Researcher: What surface does this 78-residue minibinder cover on its target, a rhodanese-related sulfurtransferase from Actinomycetospora?

The target sequence is: MYQEMSVHELAEGLERRDVVLLDVRDADHFAAGHIPGSLPVRLPDLPGRLRDPEDELWVRLFGARRPVLIRVGVVGDAERSIDAAAILGEVGVESYVVAGGTRAWSAAGRPLNRRW

The starting binder is: DRQLERLVRVMVKLGVKYREGKFTEADRGMLRYNVERFRALTGEPDAAEEIIRRAREAGIPEDEVEALRRALEKFVAQ

The two are predicted to dock like this:
Amino acid sequence: MYQEMSVHELAEGLERRDVVLLDVRDADHFAAGHIPGSLPVRLPDLPGRLRDPEDELWVRLFGARRPVLIRVGVVGDAERSIDAAAILGEVGVESYVVAGGTRAWSAAGRPLNRRW
Amino acid sequence: DRQLERLVRVMVKLGVKYREGKFTEADRGMLRYNVERFRALTGEPDAAEEIIRRAREAGIPEDEVEALRRALEKFVAQ
């Protein structure tokens, strides 16, 4: 069981900078096409990145001096998305699977990046 | 409600970590984030008091509730 956000909600959140987007797919899938602004994250690395104040992910989530609610979007298959949500939940971060992933994003007429 | 209980349990773990001398800069950021999220979800101006009340309601042992209270006082000032 997981929460979802649409690609429209994602696009709005990225523009307002109140969403951080994680891509937990394989590196090859990421390189072949990913949503602009997404952070590629390997699941085994996620717990450590959330606990490292020099890591870009930590800084985006926890480093703000002003209180800002940041939602986390996740692009990945169901299994990886569930695992990511559990890891994020352990530190109190709520996450949302991007409904339809990169396919829905592209179908909505939005560009994909092919390199990082 | 389930969401709030999860936040409280995360914050209790951070408070215990503080008591045990294992609290890091990363933990400080996480504590601040969870308090702010709790405040936004509940609308409570005195988030610390409500967090403590809910920790007791969740059955958290009193020594851990006290650990959380001390961490909130130290790092999540008014």

Modeller: It covers a patch of helices and loops, where the target's hydrophobic Trp58, Phe62, Leu69, Val91 and Val93 lie alongside exposed backbone and the charged Arg51 and Glu94. The binder's first helix runs past the target's Gly89 to Glu94, and its second spans the wider patch. The structures and the effect of every replacement are inferred from computed predictions, not measured.

Researcher: The first round changes the binder's valine 10 to leucine, glutamate 25 to arginine and asparagine 34 to histidine. What happens?

Modeller: Predicted affinity is far lower, so the starting design stays. In helix 1, Val10 rests against the target's Val91, which Leu10 only grazes. In helix 2, Arg25 adds a salt bridge to target Glu54, and His34 keeps the hydrogen bond to the Val91 backbone. The binder's Arg6, Leu7 and Met30 all lose contacts, suggesting that added bulk shifts the fit, though no single replacement can be blamed.

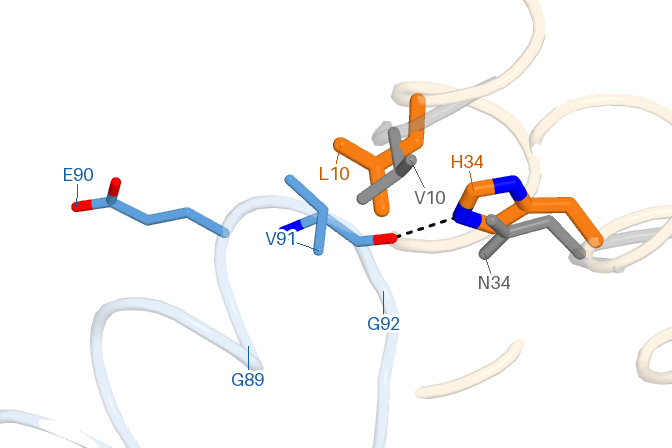
Valine 10 to leucine and asparagine 34 to histidine near target Gly89 to Gly92, with old side chains gray, new ones orange and target residues blue. Each close-up shows one of several predicted models, with close polar atoms joined by dashes; only those that persist from model to model count as bonds in the text.

Researcher: What about valine 10 to histidine alone?

Modeller: It underperforms in silico and is dropped. His10 still lies against the target's Val91 and adds a hydrogen bond to its backbone, but binder Arg6 leaves target Gly89 and binder Met30 leaves target Arg51. The ring may be too large to sit there without disturbing its neighbors.

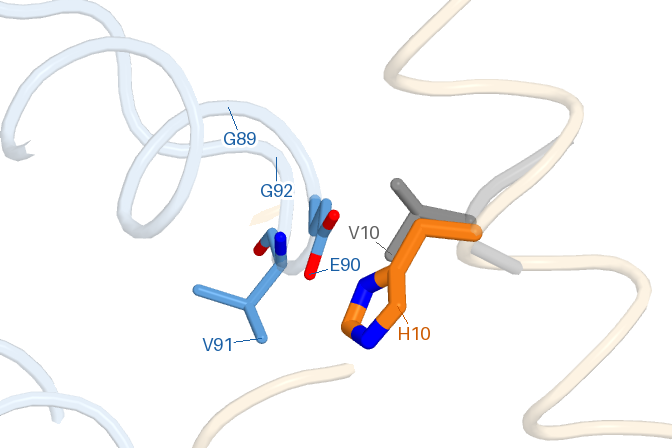
Valine 10 to histidine beside target Glu90, Val91 and Gly92.

Researcher: And glutamate 25 to arginine, alanine 26 to lysine and tyrosine 33 to isoleucine, all in helix 2?

Modeller: The calculation strongly disfavors them. In the starting design, Glu25 touches target Pro53, Ala26 nestles against target Arg51 and Trp58, and Tyr33 lies on target Phe62 and Val93 while hydrogen bonding to the Ile70 backbone. The variant cannot be placed reliably, so a crowded lysine or the missing aromatic ring are only possible causes.

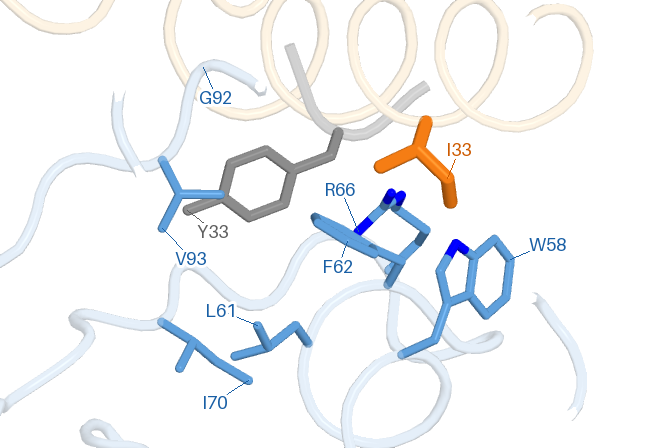
Tyrosine 33 to isoleucine among target Phe62, Ile70 and Val93.

Researcher: How does arginine 6 to glutamine fare?

Modeller: Predicted affinity is about the same, and Arg6 stays. Both side chains reach from helix 1 to the target's Gly89, and glutamine adds a hydrogen bond to its backbone. Binder Arg32 also gains one to the backbone of target Phe62. Such bonds may do little more than replace bonds to water.

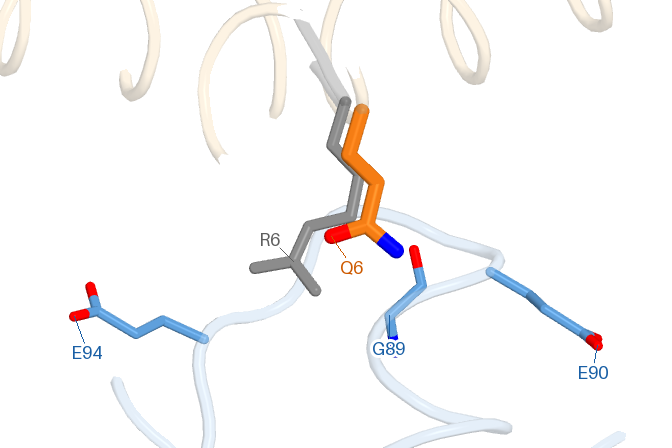
Arginine 6 to glutamine near target Gly89, Glu90 and Glu94.

Researcher: What does alanine 26 to asparagine do?

Modeller: It is predicted to diminish binding greatly, and no dependable bound arrangement emerges. Alanine's methyl group sits against the target's Arg51 and Trp58, and a larger, polar amide probably cannot fit the same space. Ala26 is retained.

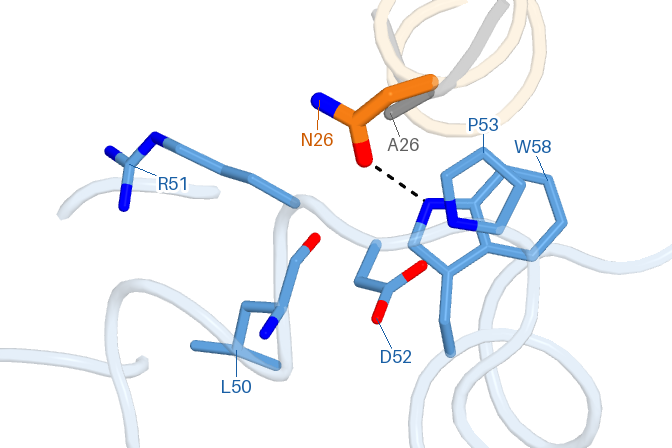
Alanine 26 to asparagine beside target Arg51, Pro53 and Trp58.

Researcher: And asparagine 34 to glutamate?

Modeller: That underperforms badly in silico and is discarded. The amide of Asn34 can donate a hydrogen bond to the backbone of target Val91. Charged glutamate cannot, and would presumably face a carbonyl oxygen with its own oxygens. That is an inference from chemistry, since the variant's placement is uncertain.

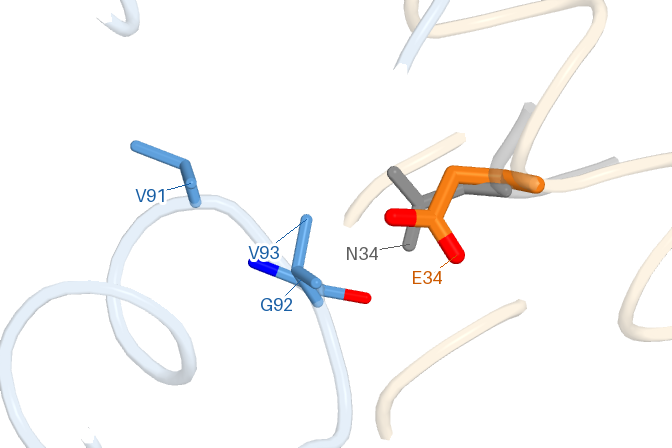
Asparagine 34 to glutamate next to target Val91, Gly92 and Val93.

Researcher: The next round combines arginine 6 to glutamate, glycine 29 to glutamine and arginine 37 to lysine. What is the result?

Modeller: Predicted affinity is much lower, leaving the start as the best design so far. There, Arg6 touches target Gly89, while in helix 2 Gly29 skims target Trp58 and Phe62, and Arg37 forms a salt bridge with target Glu94. Glutamine might crowd those aromatic rings, but there is no trustworthy complex to inspect, and the three effects cannot be separated.

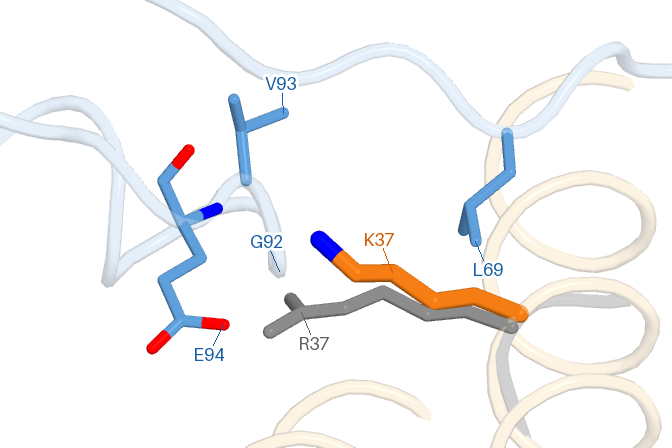
Arginine 37 to lysine, one of this round's replacements, near target Leu69 and Glu94.

Researcher: What if arginine 37 to lysine is made by itself?

Modeller: It outperforms the start in silico and becomes the best design so far. The contacts do not explain why: the salt bridge to target Glu94 disappears, and Lys37 only brushes the target's Leu69, Gly92 and Glu94. It does suggest that the previous round's loss involves position 6 or 29.

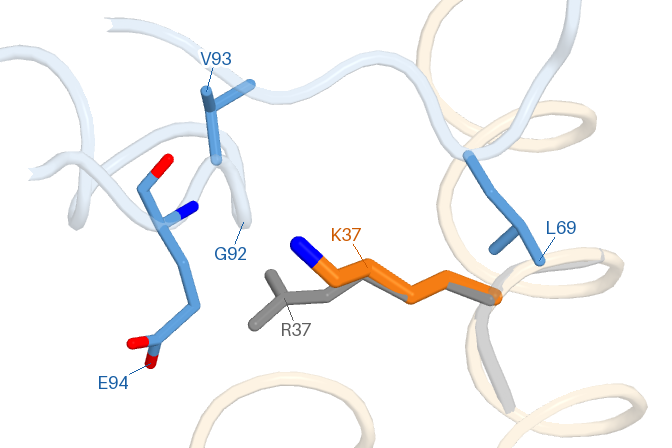
Arginine 37 to lysine with target Leu69, Gly92, Val93 and Glu94.

Researcher: With Lys37 in place, what comes of leucine 7 to proline, glutamate 36 to isoleucine and alanine 40 to glycine?

Modeller: The set is disfavored by the calculation and is not kept. Position 7 loses its contact with target Gly92, position 40 loses target Leu69, and position 36 moves from target Val68 to Pro67. Proline and glycine also tend to destabilize helices, so both contacting helices may suffer.

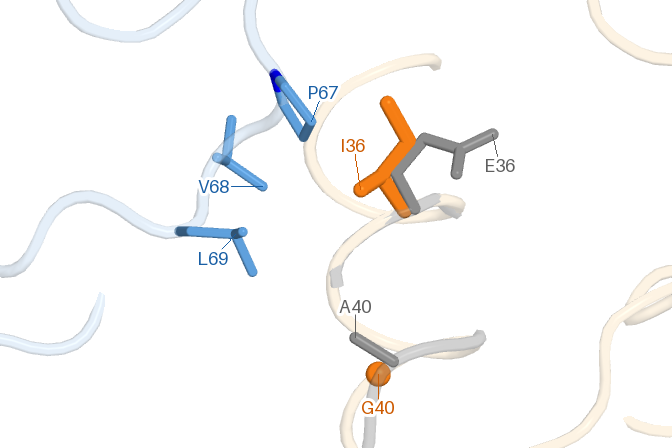
Glutamate 36 to isoleucine and alanine 40 to glycine along target Pro67, Val68 and Leu69.

Researcher: How about arginine 6 to histidine, alanine 26 to arginine and tyrosine 33 to phenylalanine?

Modeller: Together they are predicted to diminish binding sharply, and the binder has no well-defined position. Phenylalanine retains a ring for the target's Phe62 and Val93, and histidine might still reach its Gly89. Arginine at 26, however, would bring bulk and positive charge up to target Arg51. Given the asparagine result there, it is the likeliest suspect.

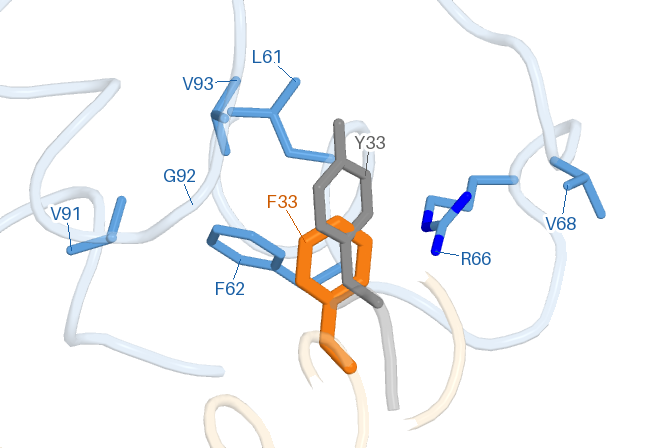
Tyrosine 33 to phenylalanine among target Phe62, Arg66 and Val93.

Researcher: What happens with methionine 30 to isoleucine?

Modeller: Predicted affinity is higher, and Ile30 joins Lys37 in the best design so far. From helix 2, methionine touches the target's Arg51, Phe62 and Val91. Isoleucine keeps just the hydrophobic partners, and the backbone of binder Ala26 gains a hydrogen bond to target Trp58. A shorter, less flexible side chain may let the helix settle more snugly.

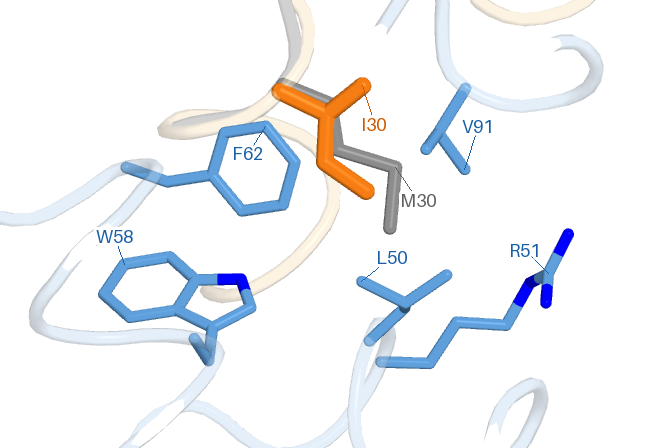
Methionine 30 to isoleucine among target Arg51, Trp58, Phe62 and Val91.

Researcher: How does arginine 6 to glutamine do on this background?

Modeller: The calculation has no real preference, so Arg6 remains. Glutamine again bonds to the backbone of target Gly89, while binder Tyr33 and Glu36 lose their contacts with target Arg66. These changes may cancel, or each may matter little.

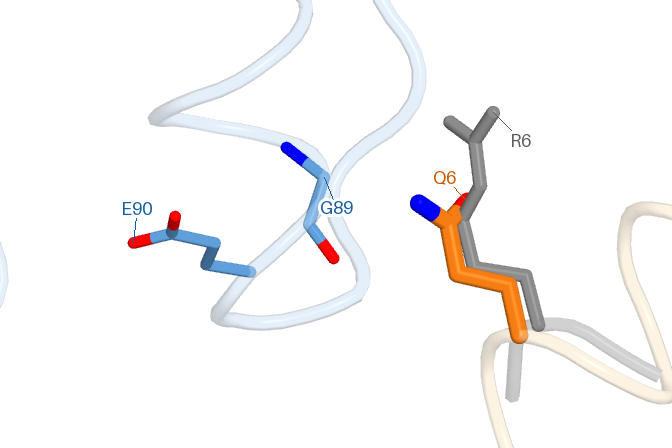
Arginine 6 to glutamine beside target Gly89 and Glu90.

Researcher: And valine 10 to alanine?

Modeller: It underperforms in silico and is set aside. Ala10 still meets target Val91, but offers less hydrophobic surface. Binder Lys37 also slips off target Leu69, and binder Lys17 comes near the like-charged target Arg51. Any of these could contribute.

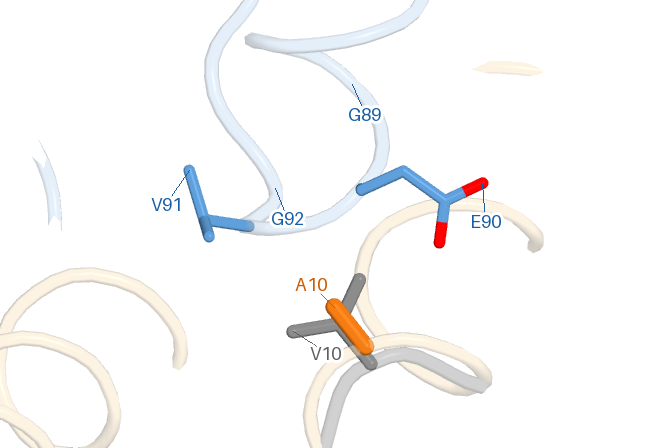
Valine 10 to alanine facing target Gly89 to Gly92.

Researcher: What follows from isoleucine 30 to methionine, tyrosine 33 to threonine and glutamate 36 to glutamine?

Modeller: Predicted affinity is far lower, with no credible docked structure, and none is adopted. Methionine undoes an earlier gain. Threonine is probably too small to replace the ring lying on the target's Phe62, Arg66 and Val93, and glutamine lacks the charge for Glu36's salt bridge to that arginine. Their individual shares are unknown.

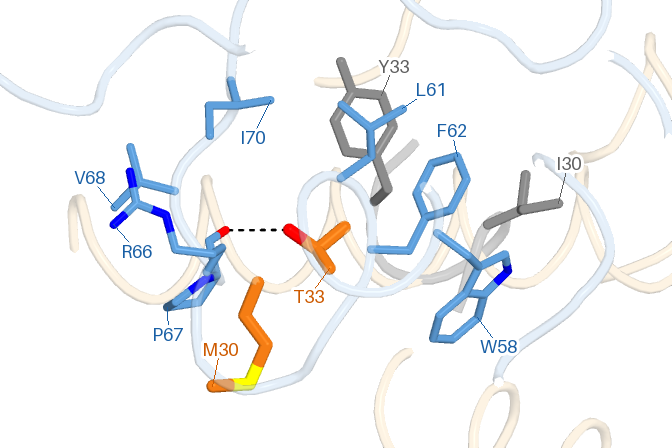
Tyrosine 33 to threonine and isoleucine 30 to methionine near target Trp58, Phe62 and Arg66.

Researcher: What of arginine 6 to glutamine, lysine 37 to arginine and alanine 58 to methionine?

Modeller: They come out about level in silico, so the best design so far stands. Gln6 bonds to the backbone of target Gly89. Arg37 trades target Leu69 for a salt bridge to Glu94 and a hydrogen bond to the Gly92 backbone, while binder Glu36 loses its bridge to target Arg66. Met58, in the binder's third helix, makes no lasting target contact. Lysine's advantage at 37 may therefore depend on context.

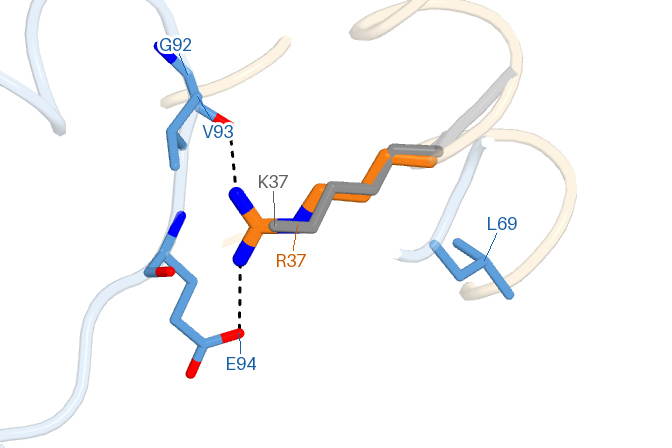
Lysine 37 to arginine with target Leu69, Gly92 and Glu94.

Researcher: And leucine 7 to serine, valine 10 to alanine and isoleucine 52 to valine?

Modeller: The combination is predicted to boost binding, and all three are carried forward. Ser7 only grazes target Gly92, where leucine rests fully, Ala10 stays on target Val91, and Val52 in helix 3 has no consistent target contact. Binder Arg6 leaves target Gly89, but Lys37 gains a hydrogen bond to the target's Gly92 backbone, and binder Leu41 reaches target Leu69. Since Ala10 alone is disfavored, its companions seem to matter. Perhaps trimming positions 7 and 10 together lets the helices reseat, though position 52 could also contribute.

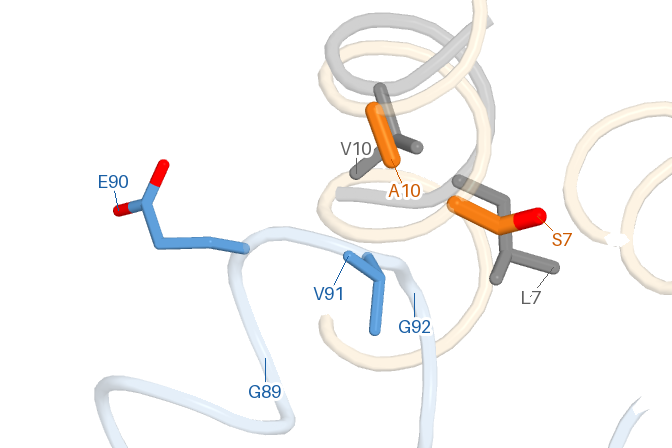
Valine 10 to alanine and leucine 7 to serine along target Gly89 to Gly92.

Researcher: What does alanine 26 to isoleucine do?

Modeller: It is heavily disfavored by the calculation, so alanine stays. Ile26 still touches the target's Arg51 and Pro53, but loses both the packing and the backbone hydrogen bond with Trp58, and binder Glu25 comes off Pro53. With polar and hydrophobic replacements both faring poorly here, size looks like the constraint.

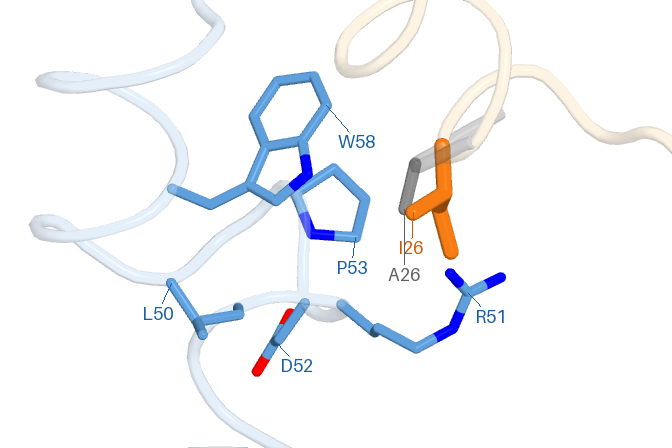
Alanine 26 to isoleucine beside target Arg51, Pro53 and Trp58.

Researcher: How do glutamine 3 to leucine, glutamate 36 to lysine and lysine 37 to glutamate fare?

Modeller: They underperform by a wide margin in silico and are rejected. Before the change, Gln3 in helix 1 touches target Glu94, Glu36 pairs with target Arg66, and Lys37 meets target Leu69 and Gly92. The swap could put lysine beside Arg66 and glutamate near Glu94, both repulsive, but the variant's position is too uncertain to confirm this.

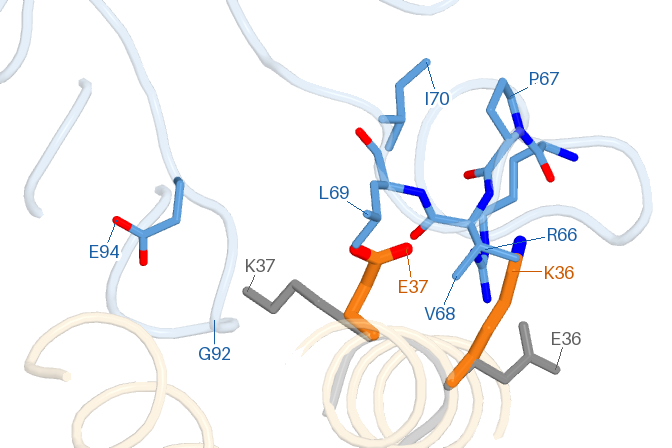
Lysine 37 to glutamate and glutamate 36 to lysine, laid onto the earlier design's pose, near target Arg66, Leu69 and Glu94.

Researcher: Which design is best overall?

Modeller: The one carrying leucine 7 to serine, valine 10 to alanine, methionine 30 to isoleucine, arginine 37 to lysine and isoleucine 52 to valine. Its predicted affinity is far higher than the start's, and its interface is modelled with confidence.

Its sequence is: DRQLERSVRAMVKLGVKYREGKFTEADRGILRYNVEKFRALTGEPDAAEEIVRRAREAGIPEDEVEALRRALEKFVAQ

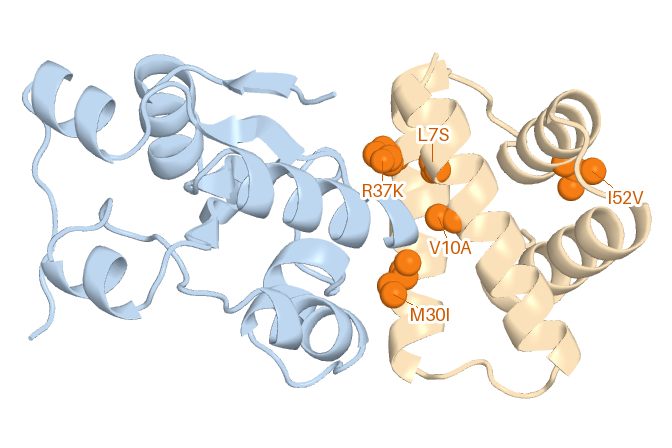
The whole final complex, with the target pale blue, the binder pale orange and side chains that differ from the start as orange spheres.

Researcher: So what does this target want from a binder?

Modeller: The predictions favor an interface carried mainly by helix 2. They prefer a small alanine at 26 against the target's Arg51, Pro53 and Trp58, a compact hydrophobic isoleucine at 30 on its Phe62 and Val91, and asparagine at 34 to bond with its Val91 backbone. Tyr33 and an acidic residue at 36, facing target Arg66, look worth keeping, although they change only alongside other positions. At 37 the predictions lean toward a positive residue, with lysine ahead in the only isolated comparison.

In helix 1, position 6 accepts arginine or glutamine, and small residues at 7 and 10 are favored as a set with Val52. The calculations argue against bulk at 26, glutamate at 34, and histidine or a lone alanine replacement at 10. Less directly, they also discourage proline or glycine at the helical contact positions 7 and 40, and reversed charges at 36 and 37.